# Side-chain edits in a nanobody directed at dTTP/UTP pyrophosphatase

The target is dTTP/UTP pyrophosphatase, an enzyme that hydrolyses these nucleoside triphosphates. The site comprises a helix, the loop after it and a neighbouring strand-loop-strand segment.

Target sequence: MRIVLASASLRRQELLKRLYNRFDIIISNFDEESVKYNGSPEEYVKELSNGKALDVAQTLDDGAIVIAADTIVVHDNNILLKPKDENDAEKMLKSLSGDIHHVYSGVTVVNTYNGKIVNEAVVTEVKFSELKDEEIKRYIKTGEPMDKAGAYGIQGYGGIFVEKINGSYYNVVGLPLNKLKNMLEEVM

Starting nanobody (VHH), 118 residues: QVQLVEYGGGSVQAGGYLRLSCVASGSLSNVFMLGWYRQAPGKERELVASIKSGGNTIYADSVKGRFTISRDNAKNTVYLQMNSLKPEDTAVYYCAAILKTVNGEKYWGQGTQVTVSS

Structure prediction before any mutation:
Amino acid sequence: MRIVLASASLRRQELLKRLYNRFDIIISNFDEESVKYNGSPEEYVKELSNGKALDVAQTLDDGAIVIAADTIVVHDNNILLKPKDENDAEKMLKSLSGDIHHVYSGVTVVNTYNGKIVNEAVVTEVKFSELKDEEIKRYIKTGEPMDKAGAYGIQGYGGIFVEKINGSYYNVVGLPLNKLKNMLEEVM
Amino acid sequence: QVQLVEYGGGSVQAGGYLRLSCVASGSLSNVFMLGWYRQAPGKERELVASIKSGGNTIYADSVKGRFTISRDNAKNTVYLQMNSLKPEDTAVYYCAAILKTVNGEKYWGQGTQVTVSS
Repeated sequence: MRIVLASASLRRQELLKRLYNRFDIIISNFDEESVKYNGSPEEYVKELSNGKALDVAQTLDDGAIVIAADTIVVHDNNILLKPKDENDAEKMLKSLSGDIHHVYSGVTVVNTYNGKIVNEAVVTEVKFSELKDEEIKRYIKTGEPMDKAGAYGIQGYGGIFVEKINGSYYNVVGLPLNKLKNMLEEVM
Repeated sequence: QVQLVEYGGGSVQAGGYLRLSCVASGSLSNVFMLGWYRQAPGKERELVASIKSGGNTIYADSVKGRFTISRDNAKNTVYLQMNSLKPEDTAVYYCAAILKTVNGEKYWGQGTQVTVSS
């Protein structure tokens, strides 16, 4: 069976290797701005991943299992996107310091061989320790925050900020592998 | 809202042919995929053939080379040409539309019986 990951994220590509030795990467042209946030992080990430998966799936000539995901960071009812610049990254990290935030991923799996579509959301609660200004500045100098929602990556240097989590670690990285495994079984 | 109506079912001898049609109406701009499913007595409903909005087609292994799905966009009609029919093809055939919406909302036709006698 052909496996397709509809994501440009290197983190998701690395994680998917835990399930499949080989897969194709096809980047979606889905207009993410067409999806409006209506106050539900779960609905929002489900719609984003659904749009990405179907956009890629509709272009394929042969049968495929298409996987897409979208991940957001939520703190104080606000979605934290990728920082615009280093000052924005600093503000985000300070706001998360010593506090709890939630990471939501939407995952969609499309099986074009049988027409089944499975769409789920996964949430992980993340607690940051108190962050010192110098730690934040050193972290920002690595460049790691700039392509990540909430200005941090648990998989890399940003892992030193994470006191504990309740939920899937891989969800925080960007692809909730246990849920995805179950979804892949369900879509068969 | 999508409505689907199937036509063309019936009884035929093994080795014969039938052509099913499915007329789609309603809000069609958001359709991801149109397809034919079938359900034999005591079995689960299975995909037979599908055609995506971009024109690409998928067939079940059991029907490859015998069945052809096609679409007439001007008439909003999807066809299933069924050749070299076998008794194992006996089932109720359903047209389905899968939307681009969250959870892949599906709409079904009422179904049309195909019976292939030996």

Numbering is sequential along each chain and follows no antibody scheme. All structures and effects come from computational predictions of the interface, and nothing has been measured in a laboratory. Each candidate is compared with the template, the best design up to that point. Edited residues always belong to the binder.

## Lys100 to Ser

Changing Lys100 to Ser in CDR3 ranks worse. The template's lysine hydrogen-bonds through its backbone to target Asn50, whereas the variant cannot be placed reliably. Serine has the same backbone groups, which suggests that the long side chain also contributes.

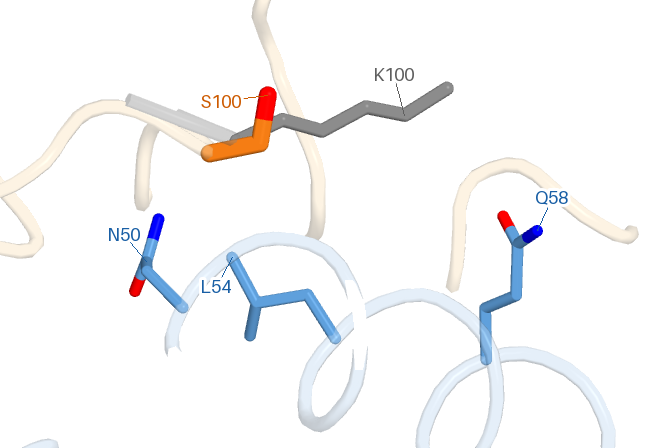
Lys100 to Ser near target Asn50, Leu54 and Gln58, with the old side chain gray, the new one orange and target residues blue. The close-ups each come from a single predicted structure, whose polar contacts are dashed; the discussion ignores those that don't recur across predictions.

## Phe32 to Pro

Phe32 to Pro, in CDR1, is predicted to weaken binding. The aromatic ring rests against target Leu54, Ala57 and Gln58. Proline probably covers too little of this helix face, although its docking is uncertain.

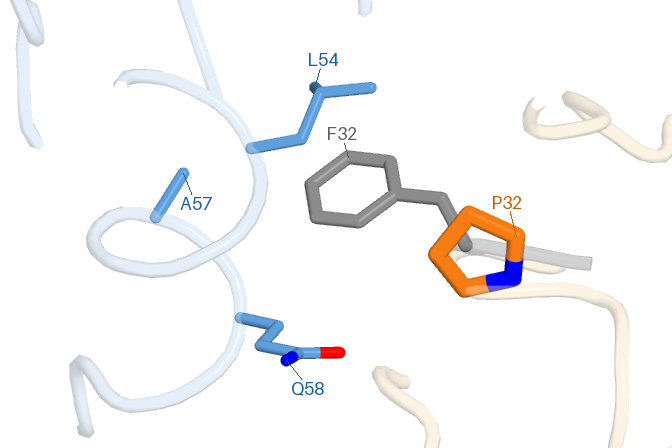
Phe32 to Pro, laid onto the earlier pose, with target Leu54, Ala57 and Gln58.

## Val102 to Lys

With Val102 changed to Lys in CDR3, predicted affinity is lower. Valine lies against target Lys46, Glu47 and Asn119, and the variant yields no dependable model. A long, charged side chain may fit poorly beside Lys46, despite the nearby glutamate.

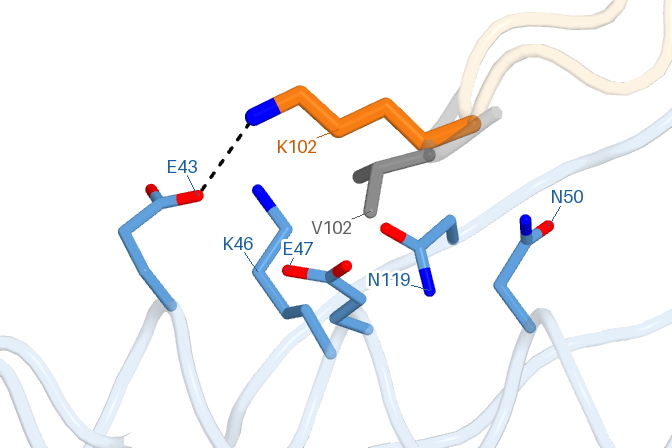
Val102 to Lys among target Glu43, Lys46, Glu47, Asn50 and Asn119.

## Phe32 to His

The CDR1 edit Phe32 to His ranks worse. Its binding arrangement is unresolved, but the smaller, more polar ring plausibly makes a poorer partner for target Leu54 and Ala57.

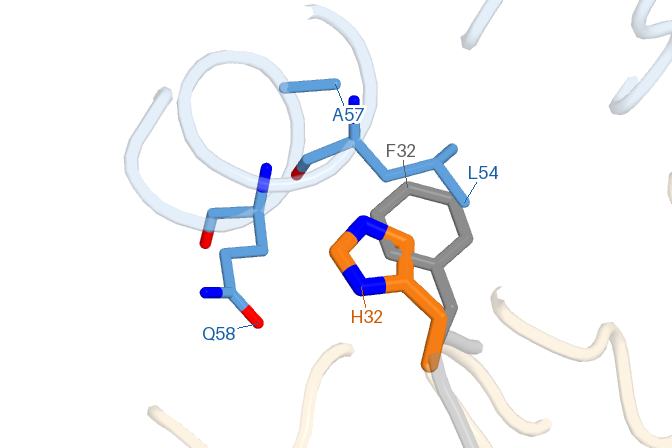
Phe32 to His, laid onto the earlier pose, with target Leu54, Ala57 and Gln58.

## Val102 to Pro

Val102 to Pro in CDR3 is predicted to strengthen binding and becomes the template. Proline keeps the contact with target Asn119 and trades Lys46 and Glu47 for Asn50, while binder Phe32 also reaches target Val110. Compact and uncharged like valine, proline may additionally steady the loop.

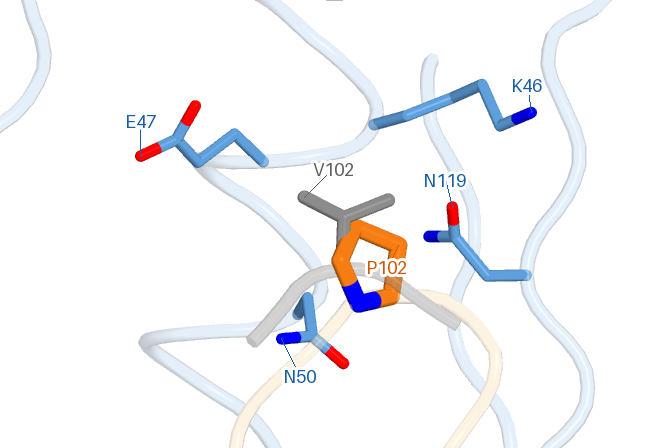
Val102 to Pro with target Lys46, Glu47, Asn50 and Asn119.

## Gly104 to Leu

Replacing Gly104 with Leu in CDR3 ranks far worse. Glycine only grazes target Ile117, and the leucine variant has no reliable placement. The loop may lack room here, or may need a backbone conformation that favors glycine.

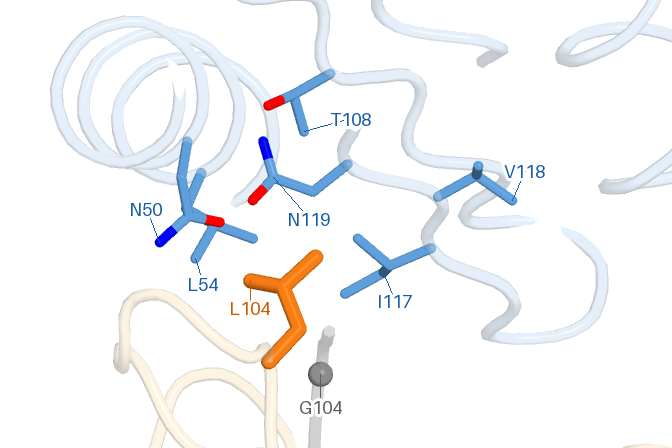
Gly104 to Leu near target Asn50, Leu54, Ile117 and Asn119.

## Asn103 to Leu

For Asn103 to Leu, also in CDR3, predicted affinity is much lower. Asparagine makes only glancing contact with target Ile117 and Asn119, and the variant's position is uncertain. So little contact cannot explain the loss, which may instead reflect loop shape.

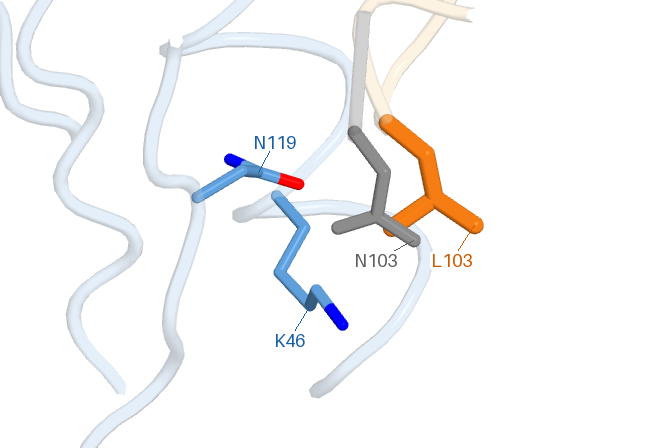
Asn103 to Leu with target Lys46 and Asn119.

## Asn56 to Gly

Asn56 to Gly in CDR2 ranks better and is carried forward. Asparagine hydrogen-bonds to target Asp61 and the Thr59 backbone, and touches Leu60. Glycine instead bonds backbone to backbone with target Gln58, as binder Gly54 now does too.

Binder Thr57 gains a backbone bond to target Asp61 and binder Lys52 reaches target Ala57, although Pro102 leaves target Asn50. Removing the side chain appears to let CDR2 settle against the end of the helix.

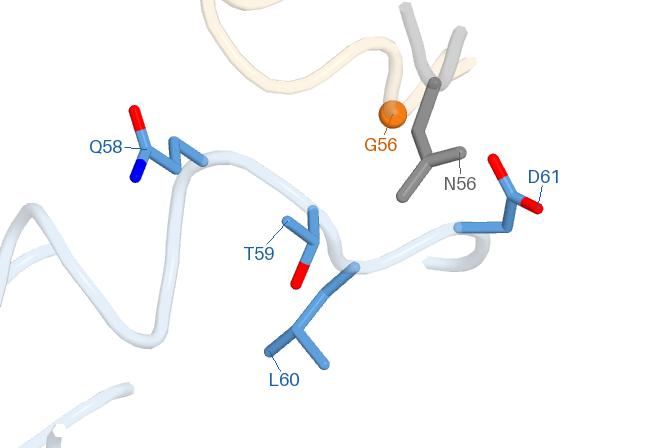
Asn56 to Gly beside target Gln58, Thr59, Leu60 and Asp61.

## Lys52 to Leu

Predicted affinity is higher with Lys52 changed to Leu in CDR2, and the edit is kept. Lysine touches target Ala57 and Gln58 and hydrogen-bonds to the Leu60 backbone; leucine retains only Gln58. Binder Phe32, Leu47 and Pro102 pick up target Ile117, Asn114 and Asn50, respectively, while binder Gly56 and Thr57 lose their backbone bonds and Ile58 leaves target Asp62. The contacts are mixed, but an uncharged side chain may be easier to bury here.

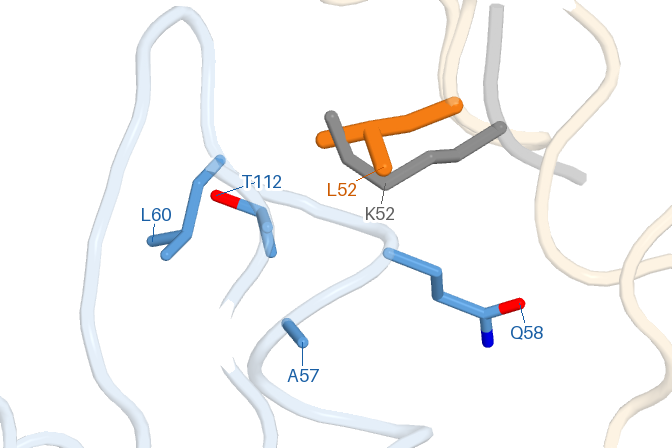
Lys52 to Leu with target Ala57, Gln58, Leu60 and Thr112.

## Asn103 to Ala

Asn103 to Ala in CDR3 is predicted to weaken binding. In this template, asparagine hydrogen-bonds to the backbone of target Asn119, whereas alanine makes no persistent contact. Binder Phe32 also loses target Ile117, and binder Leu52 gains target Leu60. Alanine may give up the bond without offering the loop anything in return.

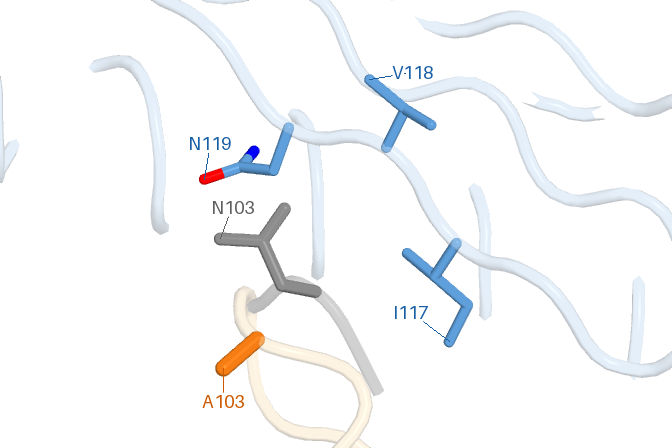
Asn103 to Ala near target Ile117, Val118 and Asn119.

## Phe32 to Pro on the updated template

In this background, the CDR1 edit Phe32 to Pro ranks far worse. Phenylalanine now spans target Leu54, Ala57, Gln58, Val110 and Ile117, of which proline keeps only Leu54 and Gln58. Binder Tyr37 and Lys100 lose their hydrogen bonds to target Asn114 and Asn50. New contacts, including a salt bridge from binder Lys100 to target Asp55, apparently cannot replace a ring that bridges helix and strands.

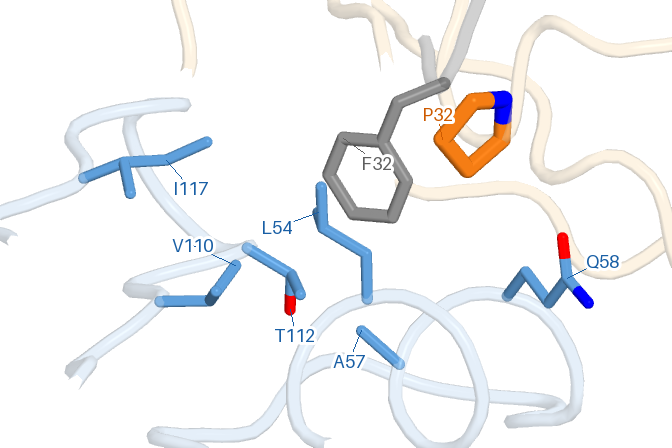
Phe32 to Pro among target Leu54, Ala57, Gln58, Val110, Thr112 and Ile117.

## Thr57 to Leu

Thr57 to Leu in CDR2 gives higher predicted affinity and joins the template. Threonine only brushes target Asp61 and Asp62, whereas the leucine's backbone hydrogen-bonds to Asp61 and to the main chain of Asp62. The benefit therefore seems to come from backbone positioning rather than hydrophobic contact.

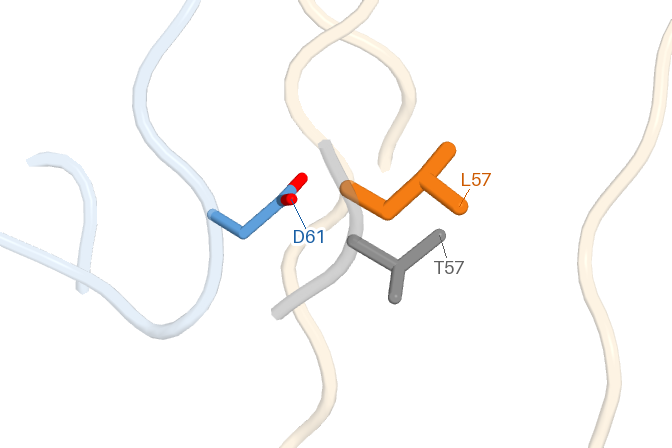
Thr57 to Leu beside target Asp61.

## Lys100 to Pro

Substituting Pro for Lys100 in CDR3 ranks worse. The backbone bond to target Asn50 survives, but the lysine's contact with target Leu54 disappears. Together with the serine result, this suggests that a long aliphatic stem is useful here.

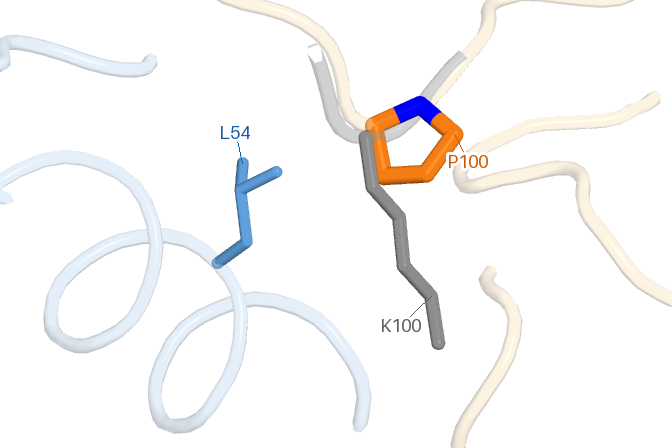
Lys100 to Pro beside target Leu54.

## Asn103 to Gly

Asn103 to Gly in CDR3 is predicted to strengthen binding and is retained. Asparagine here only skims target Ile117; glycine comes lightly against Asn50, Ile117 and Asn119, and binder Pro102 gains target Glu47. Since alanine ranks below asparagine, small size alone is an unlikely explanation. Glycine and asparagine both tolerate turn conformations that are unfavorable for alanine and leucine, which may account for the pattern.

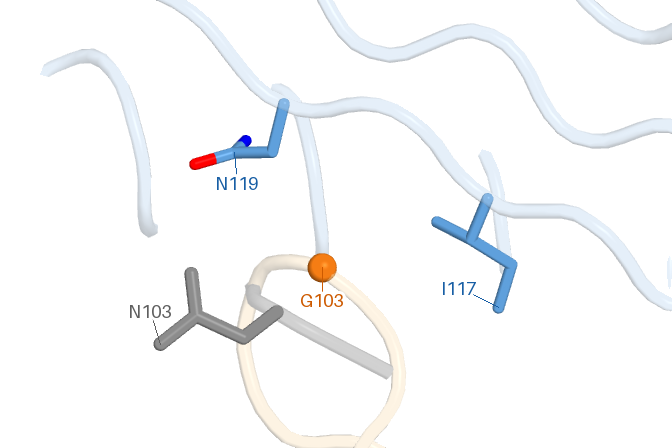
Asn103 to Gly with target Ile117 and Asn119.

## Phe32 to Met

Predicted affinity is much lower for Phe32 to Met in CDR1. Methionine keeps only target Leu54 from the ring's patch, and binder Gly55 and Gly56 lose their backbone bonds to target Gln58, as does Leu57 to target Asp61. Binder Lys100 and Lys106 form new hydrogen bonds to target Gln58 and Gly115, apparently without compensating. Hydrophobicity alone seems insufficient without the broad, rigid ring.

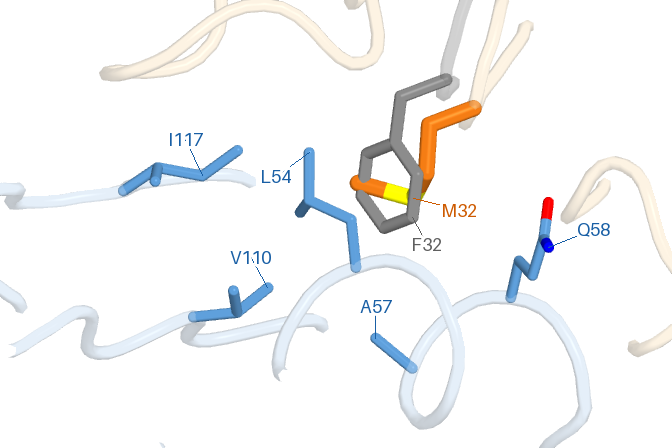
Phe32 to Met among target Leu54, Ala57, Gln58, Val110 and Ile117.

## Gly103 to Ser

The CDR3 edit Gly103 to Ser ranks worse. Glycine's light contacts with target Asn50, Ile117 and Asn119 give way to no lasting ones. Binder Phe32 loses target Ile117 and binder Leu52 and Gly55 release target Gln58, although binder Met33 and Ile58 gain target Thr112 and Asp62. This is again consistent with a turn that favors glycine.

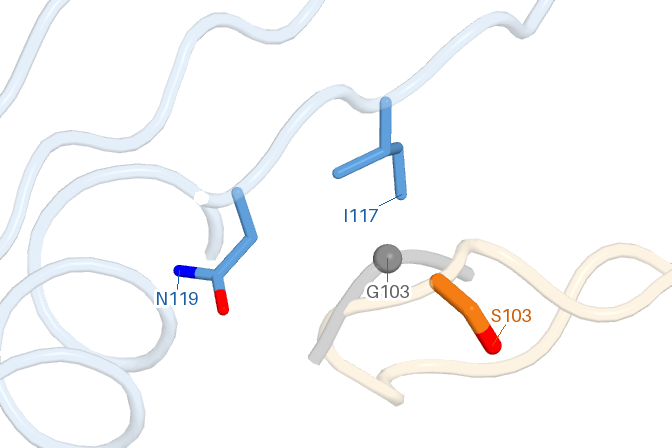
Gly103 to Ser with target Ile117 and Asn119.

## Final design and what the target favors

The best design carries Lys52 to Leu, Asn56 to Gly, Thr57 to Leu, Val102 to Pro and Asn103 to Gly. It ranks far better than the start, and its interface is predicted with confidence.

Final sequence: QVQLVEYGGGSVQAGGYLRLSCVASGSLSNVFMLGWYRQAPGKERELVASILSGGGLIYADSVKGRFTISRDNAKNTVYLQMNSLKPEDTAVYYCAAILKTPGGEKYWGQGTQVTVSS

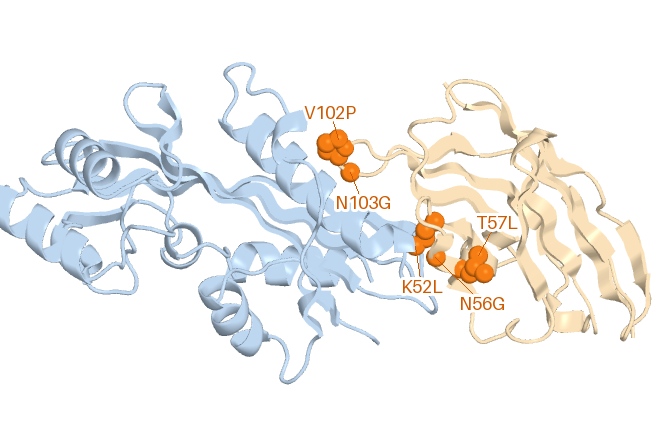
The whole final complex, with the target pale blue, the binder pale orange and side chains that differ from the start as orange spheres.

The predictions favor a broad, nonpolar aromatic ring at binder position 32, covering target Leu54, Ala57, Gln58, Val110 and Ile117. In CDR2, they favor leucine at 52 against target Gln58 and Thr112, glycine at 56 and leucine at 57. Binder Ser53 and the backbone of Gly54 to Gly56 then hydrogen-bond to target Gln58, while the Leu57 backbone engages target Asp61 and Asp62. Framework residues Tyr37 and Leu47 meet target Asn114, though neither is varied here.

In CDR3, the predictions favor the long Lys100 beside target Leu54, compact proline at 102 against target Glu47, Asn50 and Asn119, and glycine at 103 and 104. They disfavor proline, histidine or methionine at 32, short side chains at 100, lysine at 102, alanine or serine at 103 and, especially, leucine at 103 or 104.